User: The target is a monooxygenase from the Mycobacterium ulcerans group, and the site spans helices, strands and a connecting loop. The binder is a nanobody.

Target: MSAREQHASTTVGIVLMKSEEADGTVAYFTAECPQVRIQDRHTFYLCETEGMIRIPLAEVEEFLGKPLTMSRFLVVMSSYYGRARVEDDAFVITSEMSQLEPASS

Starting nanobody: DVQLVESGGGLVQPGGSLRLSCAASGFISSLNIMGWFRQAPGKEREFIGAIFLGNGRTFYAVSEKGRFTISRDNSKNTLYLQMNSLRPEDTAVYYCAAINLNYGEGGQFQYWGQGTLVTVSS

Predicted structure:
């Protein structure tokens, strides 16, 4: 996604097409990540915060009540802004300013 | 303005069942999610589960073991919590809560009821 506050160096965001997987992810955010701002845009959710969004699929599965693979999650996630990567079965987006190559940890 | 009022709390023996109700009134047409929390004496408030009002999908906290079921009536103005196989550790004040995703601080529950006490004891 590149249309809205694109290039905001500290804001990160994802777009989730409405689905049971998206509802599970929103449930995860409401329970565990209240700093994530969520907008209901009818056919999709826009989820935004400052710095980082981390979505451990195992946590989403607990709210969804069934298995969720990374490939299935990526079908639901139609776009994002920030630097994205997969860590330990989690989808992670970090801001471009904080994405200078991490040395360790 | 949104008001949430819980009812149905009371004393119940271990192994028993109880159904809590939450009546929602006011400007409720824009609510996206309603849910249940509980708070035992001396403990932090604990999320139980929630329902998406648009499609009826329910979600439960990881710690729930399938003894509690969230539902709502056809009017979507009343949320229920069916609690089965109750144990003394379920003793708590139970709160109804709601989110308007488009108006509040995003994912945080914004509207809260006053709570209803459930005591599980012989």
């Amino acid at each position: 996604m590149s249309a809205r506050e694109q290039h905001a160096s500290t804001t990160v965001g994802i777009v989730l097409m409405k689905s049971e997987e998206a509802d599970g992810t929103v449930a995860y955010f409401t329970a565990e990540c209240p700093q994530v701002r969520i907008q209901d845009r009818h056919t999709f959710y826009l989820c935004e915060t400052e710095g980082m969004i981390r979505i451990p699929l195992a946590e989403v599965e607990e709210f969804l009540g069934k298995p969720l693979t990374m490939s299935r999650f990526l079908v639901v996630m139609s776009s994002y802004y920030g630097r994205a990567r997969v860590e330990d079965d989690a989808f992670v987006i970090t801001s471009e300013m904080s994405q200078l190559e991490p040395a360790s940890s | 303005d949104v008001q949430l009022v819980e009812s149905g709390g009371g004393l119940v023996q271990p192994g028993g069942s109880l159904r809590l109700s939450c009546a929602a009134s006011g400007f409720i047409s824009s609510l996206n999610i309603m849910g249940w929390f509980r708070q035992a004496p001396g403990k932090e408030r604990e999320f139980i589960g929630a329902i998406f009002l648009g499609n009826g999908r329910t979600f439960y906290a990881v710690s729930e073991k399938g003894r509690f079921t969230i539902s709502r009536d056809n009017s979507k103005n009343t949320l229920y919590l069916q609690m089965n196989s109750l144990r003394p550790e379920d003793t708590a004040v139970y709160y109804c809560a709601a989110i308007n995703l488009n108006y509040g601080e995003g994912g945080q529950f914004q509207y809260w009821g006053q709570g209803t006490l459930v005591t599980v004891s012989s």

How do they meet?

Expert: All structures and binding effects here are computed predictions, not experimental findings. Numbering is sequential along each chain, without an antibody scheme, and substitutions are always in the binder. Its CDR2 loop faces the target helix around Asp23, while CDR3 runs along target Pro34 to Asp40. Each design builds on the best so far, called the template.

User: What do Ile33Asp, Arg57Lys and Leu101Gln do?

Expert: This design underperforms badly in silico, with no reliable pose. In the template, Arg57 forms a salt bridge with target Asp23, Leu101 rests on target Ile38, and Ile33 grazes target Val26 and Thr30. Lysine keeps the charge, so the two polar replacements for hydrophobic residues may matter more.

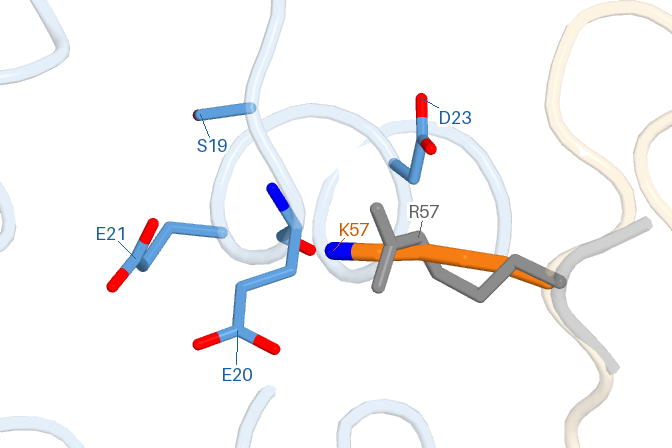
Arg57Lys overlaid on the template pose near target Glu20 and Asp23, with the old side chain gray, the new orange and target residues blue. These views use one predicted model apiece and draw its polar contacts as dashes; the description keeps to bonds found in a majority of the models.

User: And Asn32Arg with Asn55Lys?

Expert: They come out far behind in the prediction. The asparagines hydrogen-bond to target Asp40 and Asp23, respectively. Positive charges seem natural partners for aspartates, but no dependable pose emerges, perhaps because these long side chains fit poorly.

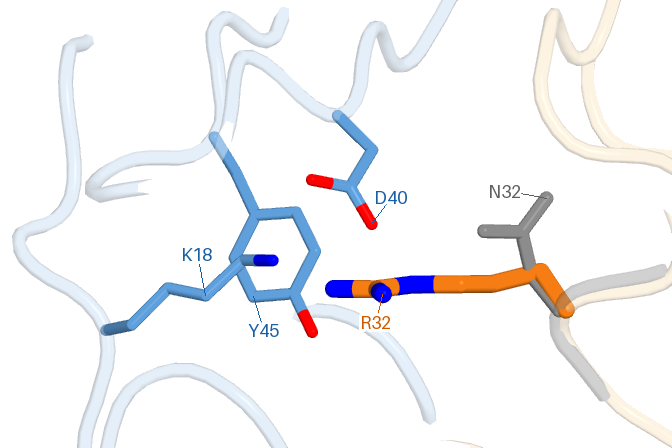
Asn32Arg overlaid on the template pose near target Lys18, Asp40 and Tyr45.

User: What about Phe52Tyr, Arg57His and Gly107Arg?

Expert: The result is a much poorer predicted binder, with uncertain placement. The substitutions alter a ring lying against target Asp23 and Val26, the salt-bridging arginine, and a glycine whose backbone bonds to target Val36. Their effects cannot be separated.

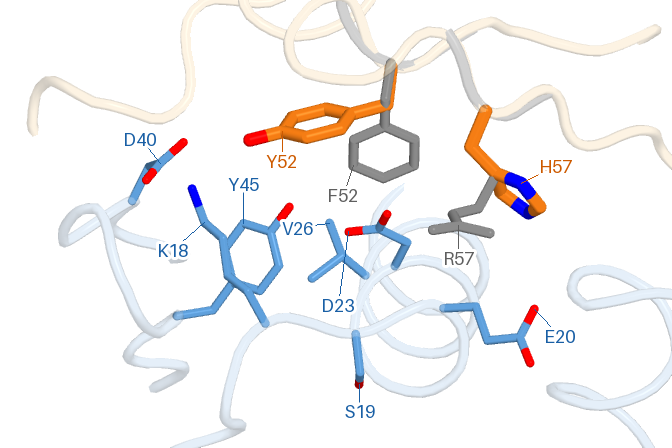
Arg57His and Phe52Tyr overlaid on the template pose near target Glu20, Asp23 and Val26.

User: Leu101Phe and Gly107Asp?

Expert: The pair is predicted to be strongly deleterious. The new contacts are unresolved, but phenylalanine could crowd target Ile38, and aspartate could bury a charge beside target Val36.

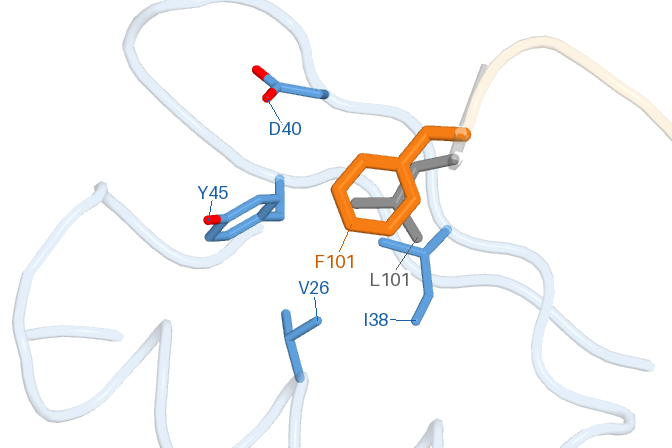
Leu101Phe overlaid on the template pose near target Ile38 and Tyr45.

User: How do Asn32Ser, Gly104Leu and Glu105Gly fare?

Expert: They are predicted to be about neutral, so the template stays. Ser32 loses the hydrogen bond to target Asp40, and none of the new residues makes a lasting contact. That bond appears dispensable, as does Glu105's faint touch on target Pro34.

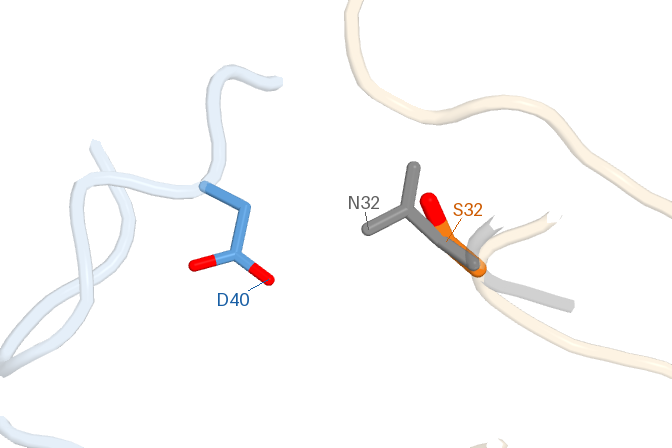
Asn32Ser beside target Asp40.

User: Asn32Tyr with Leu101Ile?

Expert: This design falls far behind in the prediction and cannot be placed reliably. Tyrosine may be too bulky beside target Asp40, or isoleucine's earlier branching may spoil the fit against target Ile38.

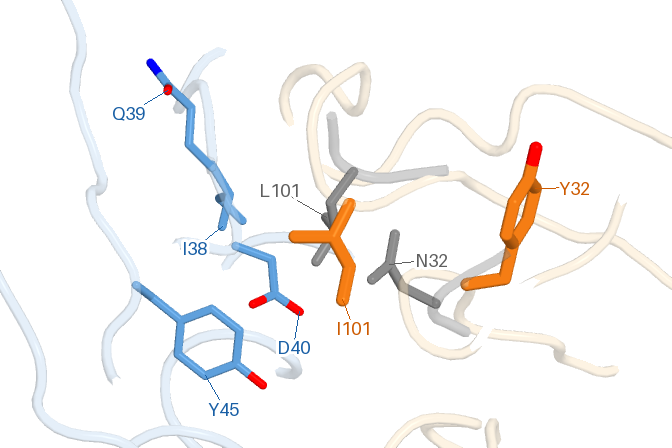
Leu101Ile and Asn32Tyr overlaid on the template pose near target Ile38 and Asp40.

User: Ile33Gly and Asn102Tyr?

Expert: They underperform severely in silico, leaving the pose in doubt. Asn102 hydrogen-bonds to the backbone of target Asp40, which tyrosine may not reproduce, and glycine might loosen CDR1.

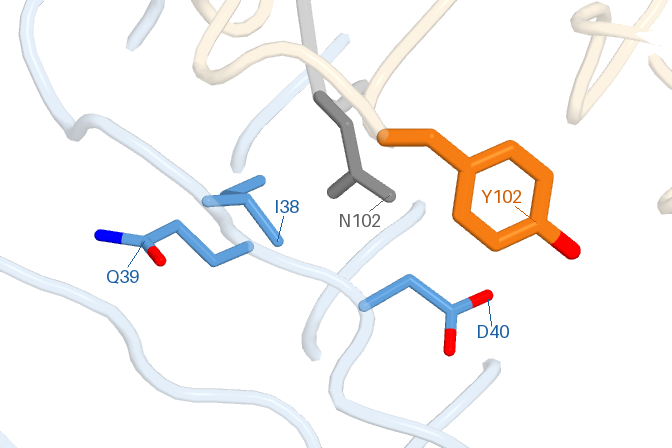
Asn102Tyr overlaid on the template pose near target Gln39 and Asp40.

User: What happens with Phe59Leu and Gly107Tyr?

Expert: They make a far poorer predicted binder, without a trustworthy pose. Phe59 lies against target Ala27 and Phe63, which leucine may cover less fully, while tyrosine might disturb the backbone bond to target Val36.

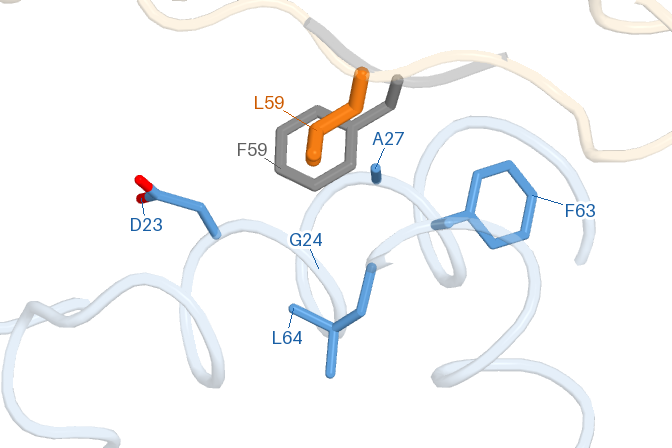
Phe59Leu near target Ala27, Phe63 and Leu64.

User: Leu101Arg and Gly106Ala?

Expert: The predicted effect is strongly deleterious, and no clear arrangement emerges. Arginine puts a charge where leucine meets hydrophobic target Ile38. Alanine may also restrict the loop where Gly106 skims target Val36 to Ile38.

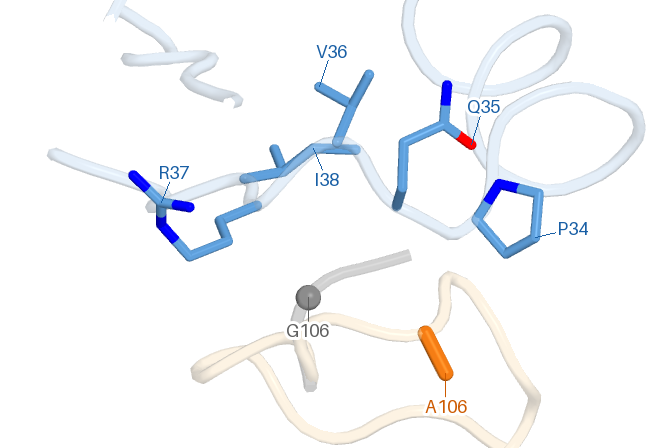
Gly106Ala overlaid on the template pose near target Val36, Arg37 and Ile38.

User: What if Phe52Tyr and Phe59Leu come together?

Expert: The design comes out far behind in the prediction, its pose unsettled. Both phenylalanines lie on the target's Asp23 helix. With binder position 107 untouched this time, the added hydroxyl, the lost ring or both appear poorly tolerated.

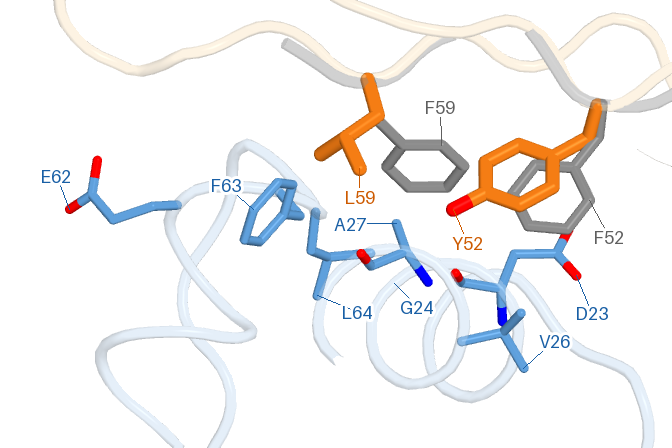
Phe52Tyr and Phe59Leu overlaid on the template pose near target Val26, Ala27 and Phe63.

User: Leu53Pro, Arg57Asn and Gly107Ser?

Expert: This design outperforms the template in silico and replaces it. Ser107 keeps the backbone bond to target Val36, adds hydrogen bonds to the target backbone at Pro34 and Val36, and nestles against target Thr30 and Ile38. Asn57 trades the salt bridge for a hydrogen bond to target Asp23, and Pro53, like the leucine, makes no stable contact. Serine's fit is a plausible cause, though it is not isolated.

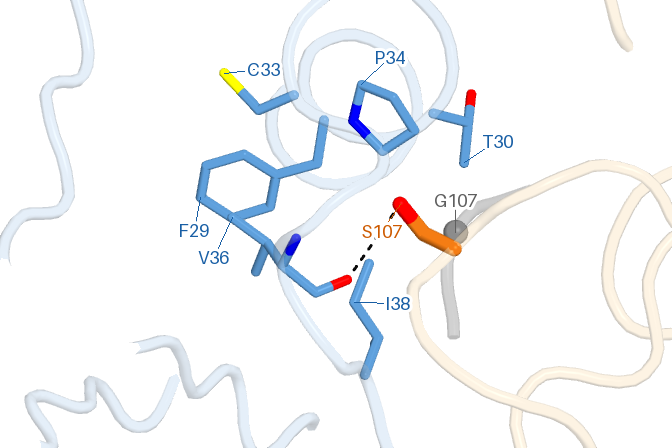
Gly107Ser among target Thr30, Pro34, Val36 and Ile38.

User: Ile33Met, Asn102Asp and Gln108Asn?

Expert: They give a poorer predicted binder. Asp102 replaces a hydrogen bond with a negative charge near target Asp40, which probably repels it. The shorter Asn108 scarcely reaches target Pro34, where glutamine rests. Met33 settles against target Thr30, but binder Ile99 loses that contact.

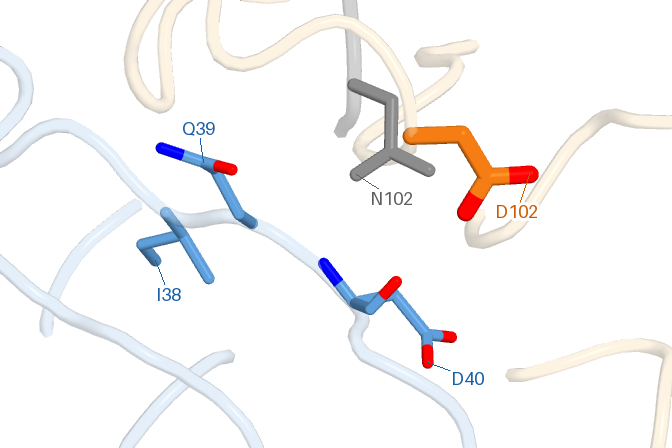
Asn102Asp beside target Gln39 and Asp40.

User: And just Asn102Asp with Gln108Asn?

Expert: That pair underperforms heavily in silico, with no credible pose. Repulsion from target Asp40 and reduced contact with target Pro34 remain plausible causes. Comparison with the previous design suggests that Met33 cushions the damage.

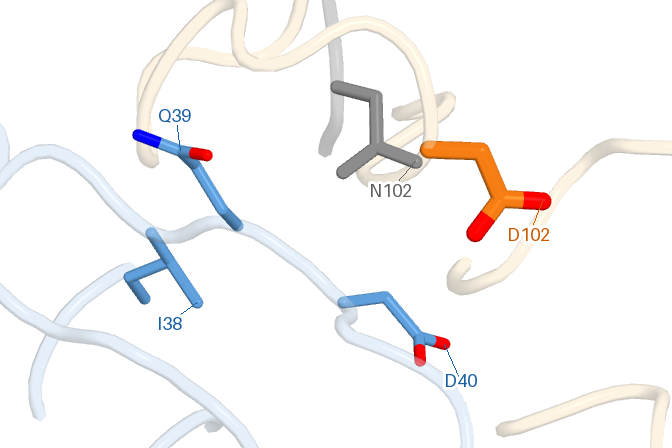
Asn102Asp near target Ile38, Gln39 and Asp40.

User: What about Gly106Ser and Phe109Tyr?

Expert: They come out far ahead in the prediction, and both enter the template. Tyr109 sits against target Thr30, which phenylalanine only brushes, while Ser106 stays in light contact. Elsewhere, binder Phe47 gains contact with target Phe63, Phe52 with target Ala27, and Ser107 adds a hydrogen bond to target Pro34's backbone. The whole interface may seat more closely, though neither substitution can take sole credit.

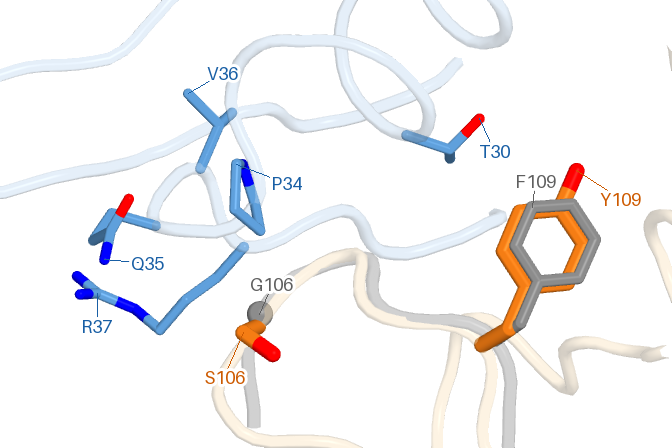
Gly106Ser and Phe109Tyr near target Thr30, Pro34 and Arg37.

User: Asn55Tyr and Phe59Val?

Expert: These are predicted to be highly deleterious. Tyr55 loses the hydrogen bond to target Asp23, and Val59 misses target Gly24 and Leu64, which Phe59 now reaches. Binder Phe47 also loses target Ala31, and Asn102 its bond to target Asp40, suggesting that the disturbance spreads.

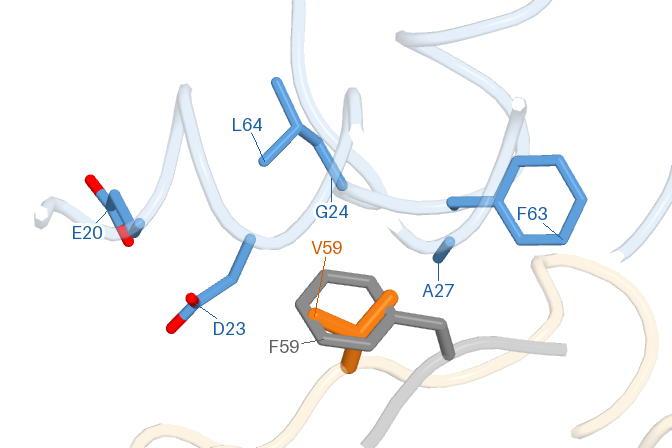
Phe59Val near target Gly24, Ala27, Phe63 and Leu64.

User: Glu105Gly with Ser107Arg?

Expert: This is a better predicted binder and becomes the template. Arg107 gives up serine's hydrogen bonds and lies along target Pro34, Val36 and Arg37, despite the last one's like charge. Backbone-to-backbone bonds now join binder Leu101 to target Asp40 and binder Ser106 to target Ile38, and Gly104's backbone bonds to target Arg37. These gains seem to outweigh the losses, which include Asn102's bond and Gln108's packing. Gly105 touches the target only lightly, but its flexibility may help the loop align with the strand.

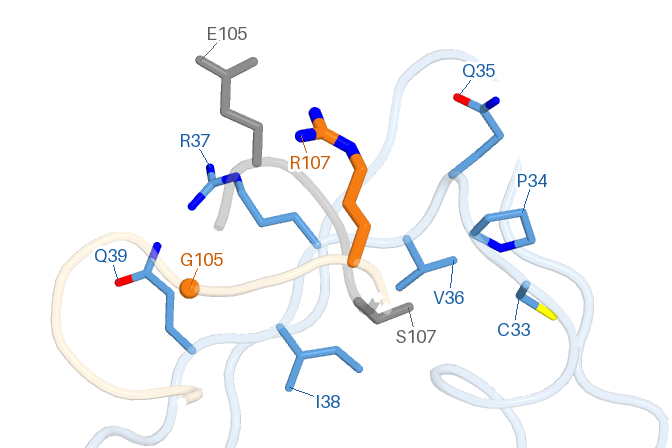
Ser107Arg and Glu105Gly along target Pro34 to Gln39.

User: Asn57Asp and Phe59Tyr?

Expert: The design underperforms greatly in silico and has no convincing placement. Asp57 would put a negative charge beside target Asp23, the asparagine's hydrogen-bond partner. Tyrosine's hydroxyl may also be unwelcome near target Phe63 and Leu64.

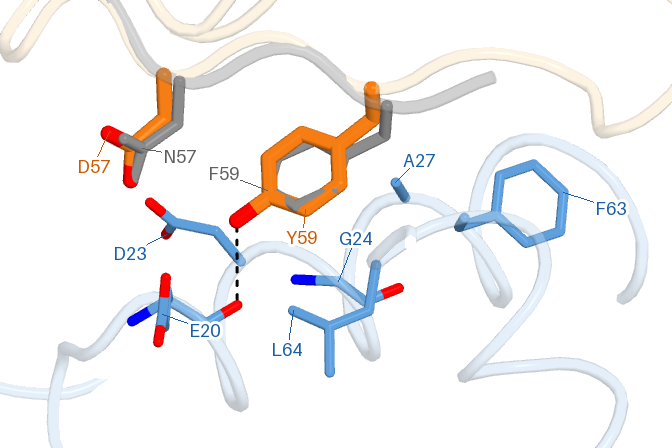
Phe59Tyr and Asn57Asp near target Asp23, Phe63 and Leu64.

User: Phe59Val and Tyr109His?

Expert: They come out far behind in the prediction, with contacts too uncertain to read. Both shrink a packing side chain, probably reducing coverage of target Ala27, Phe63 and Thr30.

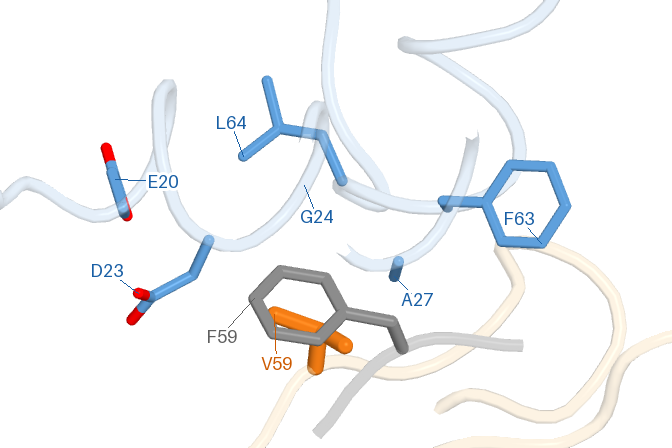
Phe59Val beside target Ala27 and Phe63.

User: Gly105Ala and Ser106Tyr?

Expert: The pair is predicted to be deleterious, so the template stays. Tyr106 leans on target Arg37 but loses the backbone bond to target Ile38, and Ala105 remains peripheral. Binder Gln108 regains target Pro34 and Arg107 escapes the like charge, yet Gly104 loses its bond and Arg107 leaves target Val36. Added bulk may pull the loop off the strand.

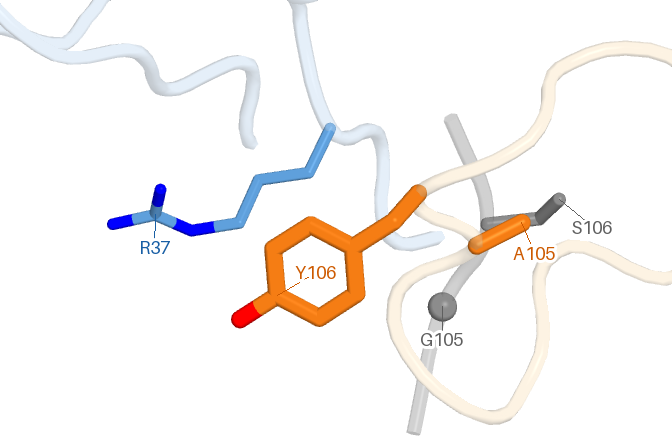
Ser106Tyr and Gly105Ala near target Arg37, with the template overlaid on the new pose.

User: Which design is best overall?

Expert: The one carrying Leu53Pro, Arg57Asn, Glu105Gly, Gly106Ser, Gly107Arg and Phe109Tyr. It is a far better predicted binder than the start, with a confidently modelled interface.

Final nanobody: DVQLVESGGGLVQPGGSLRLSCAASGFISSLNIMGWFRQAPGKEREFIGAIFPGNGNTFYAVSEKGRFTISRDNSKNTLYLQMNSLRPEDTAVYYCAAINLNYGGSRQYQYWGQGTLVTVSS

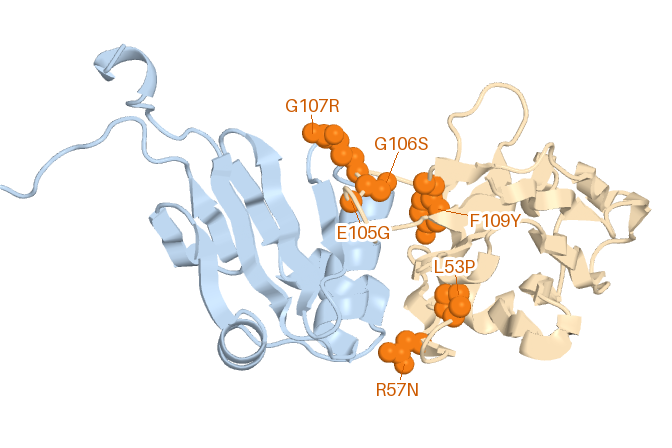
The final complex, with the target pale blue, the binder pale orange and side chains that differ from the start as orange spheres.

User: What does this target want from a binder?

Expert: On the helices, the predictions favor binder phenylalanines at 47, 52 and 59 covering target Val26, Ala27, Ala31 and Phe63, with Ile99 and Tyr109 against target Thr30. Neutral hydrogen-bond donors, binder Asn55 and Asn57, suit target Asp23.

Along the strand, they favor a CDR3 that pairs its backbone with target Ile38 and Asp40, with leucine at 101 and small residues at 105 and 106. Position 107 can take serine for hydrogen bonding or, alongside Gly105, arginine for packing.

They disfavor acidic residues facing target Asp23 or Asp40, bulky residues at binder 32 and 55, and replacing binder Phe52, Phe59 or Leu101. Because the substitutions come in groups, these single-position preferences remain inferences.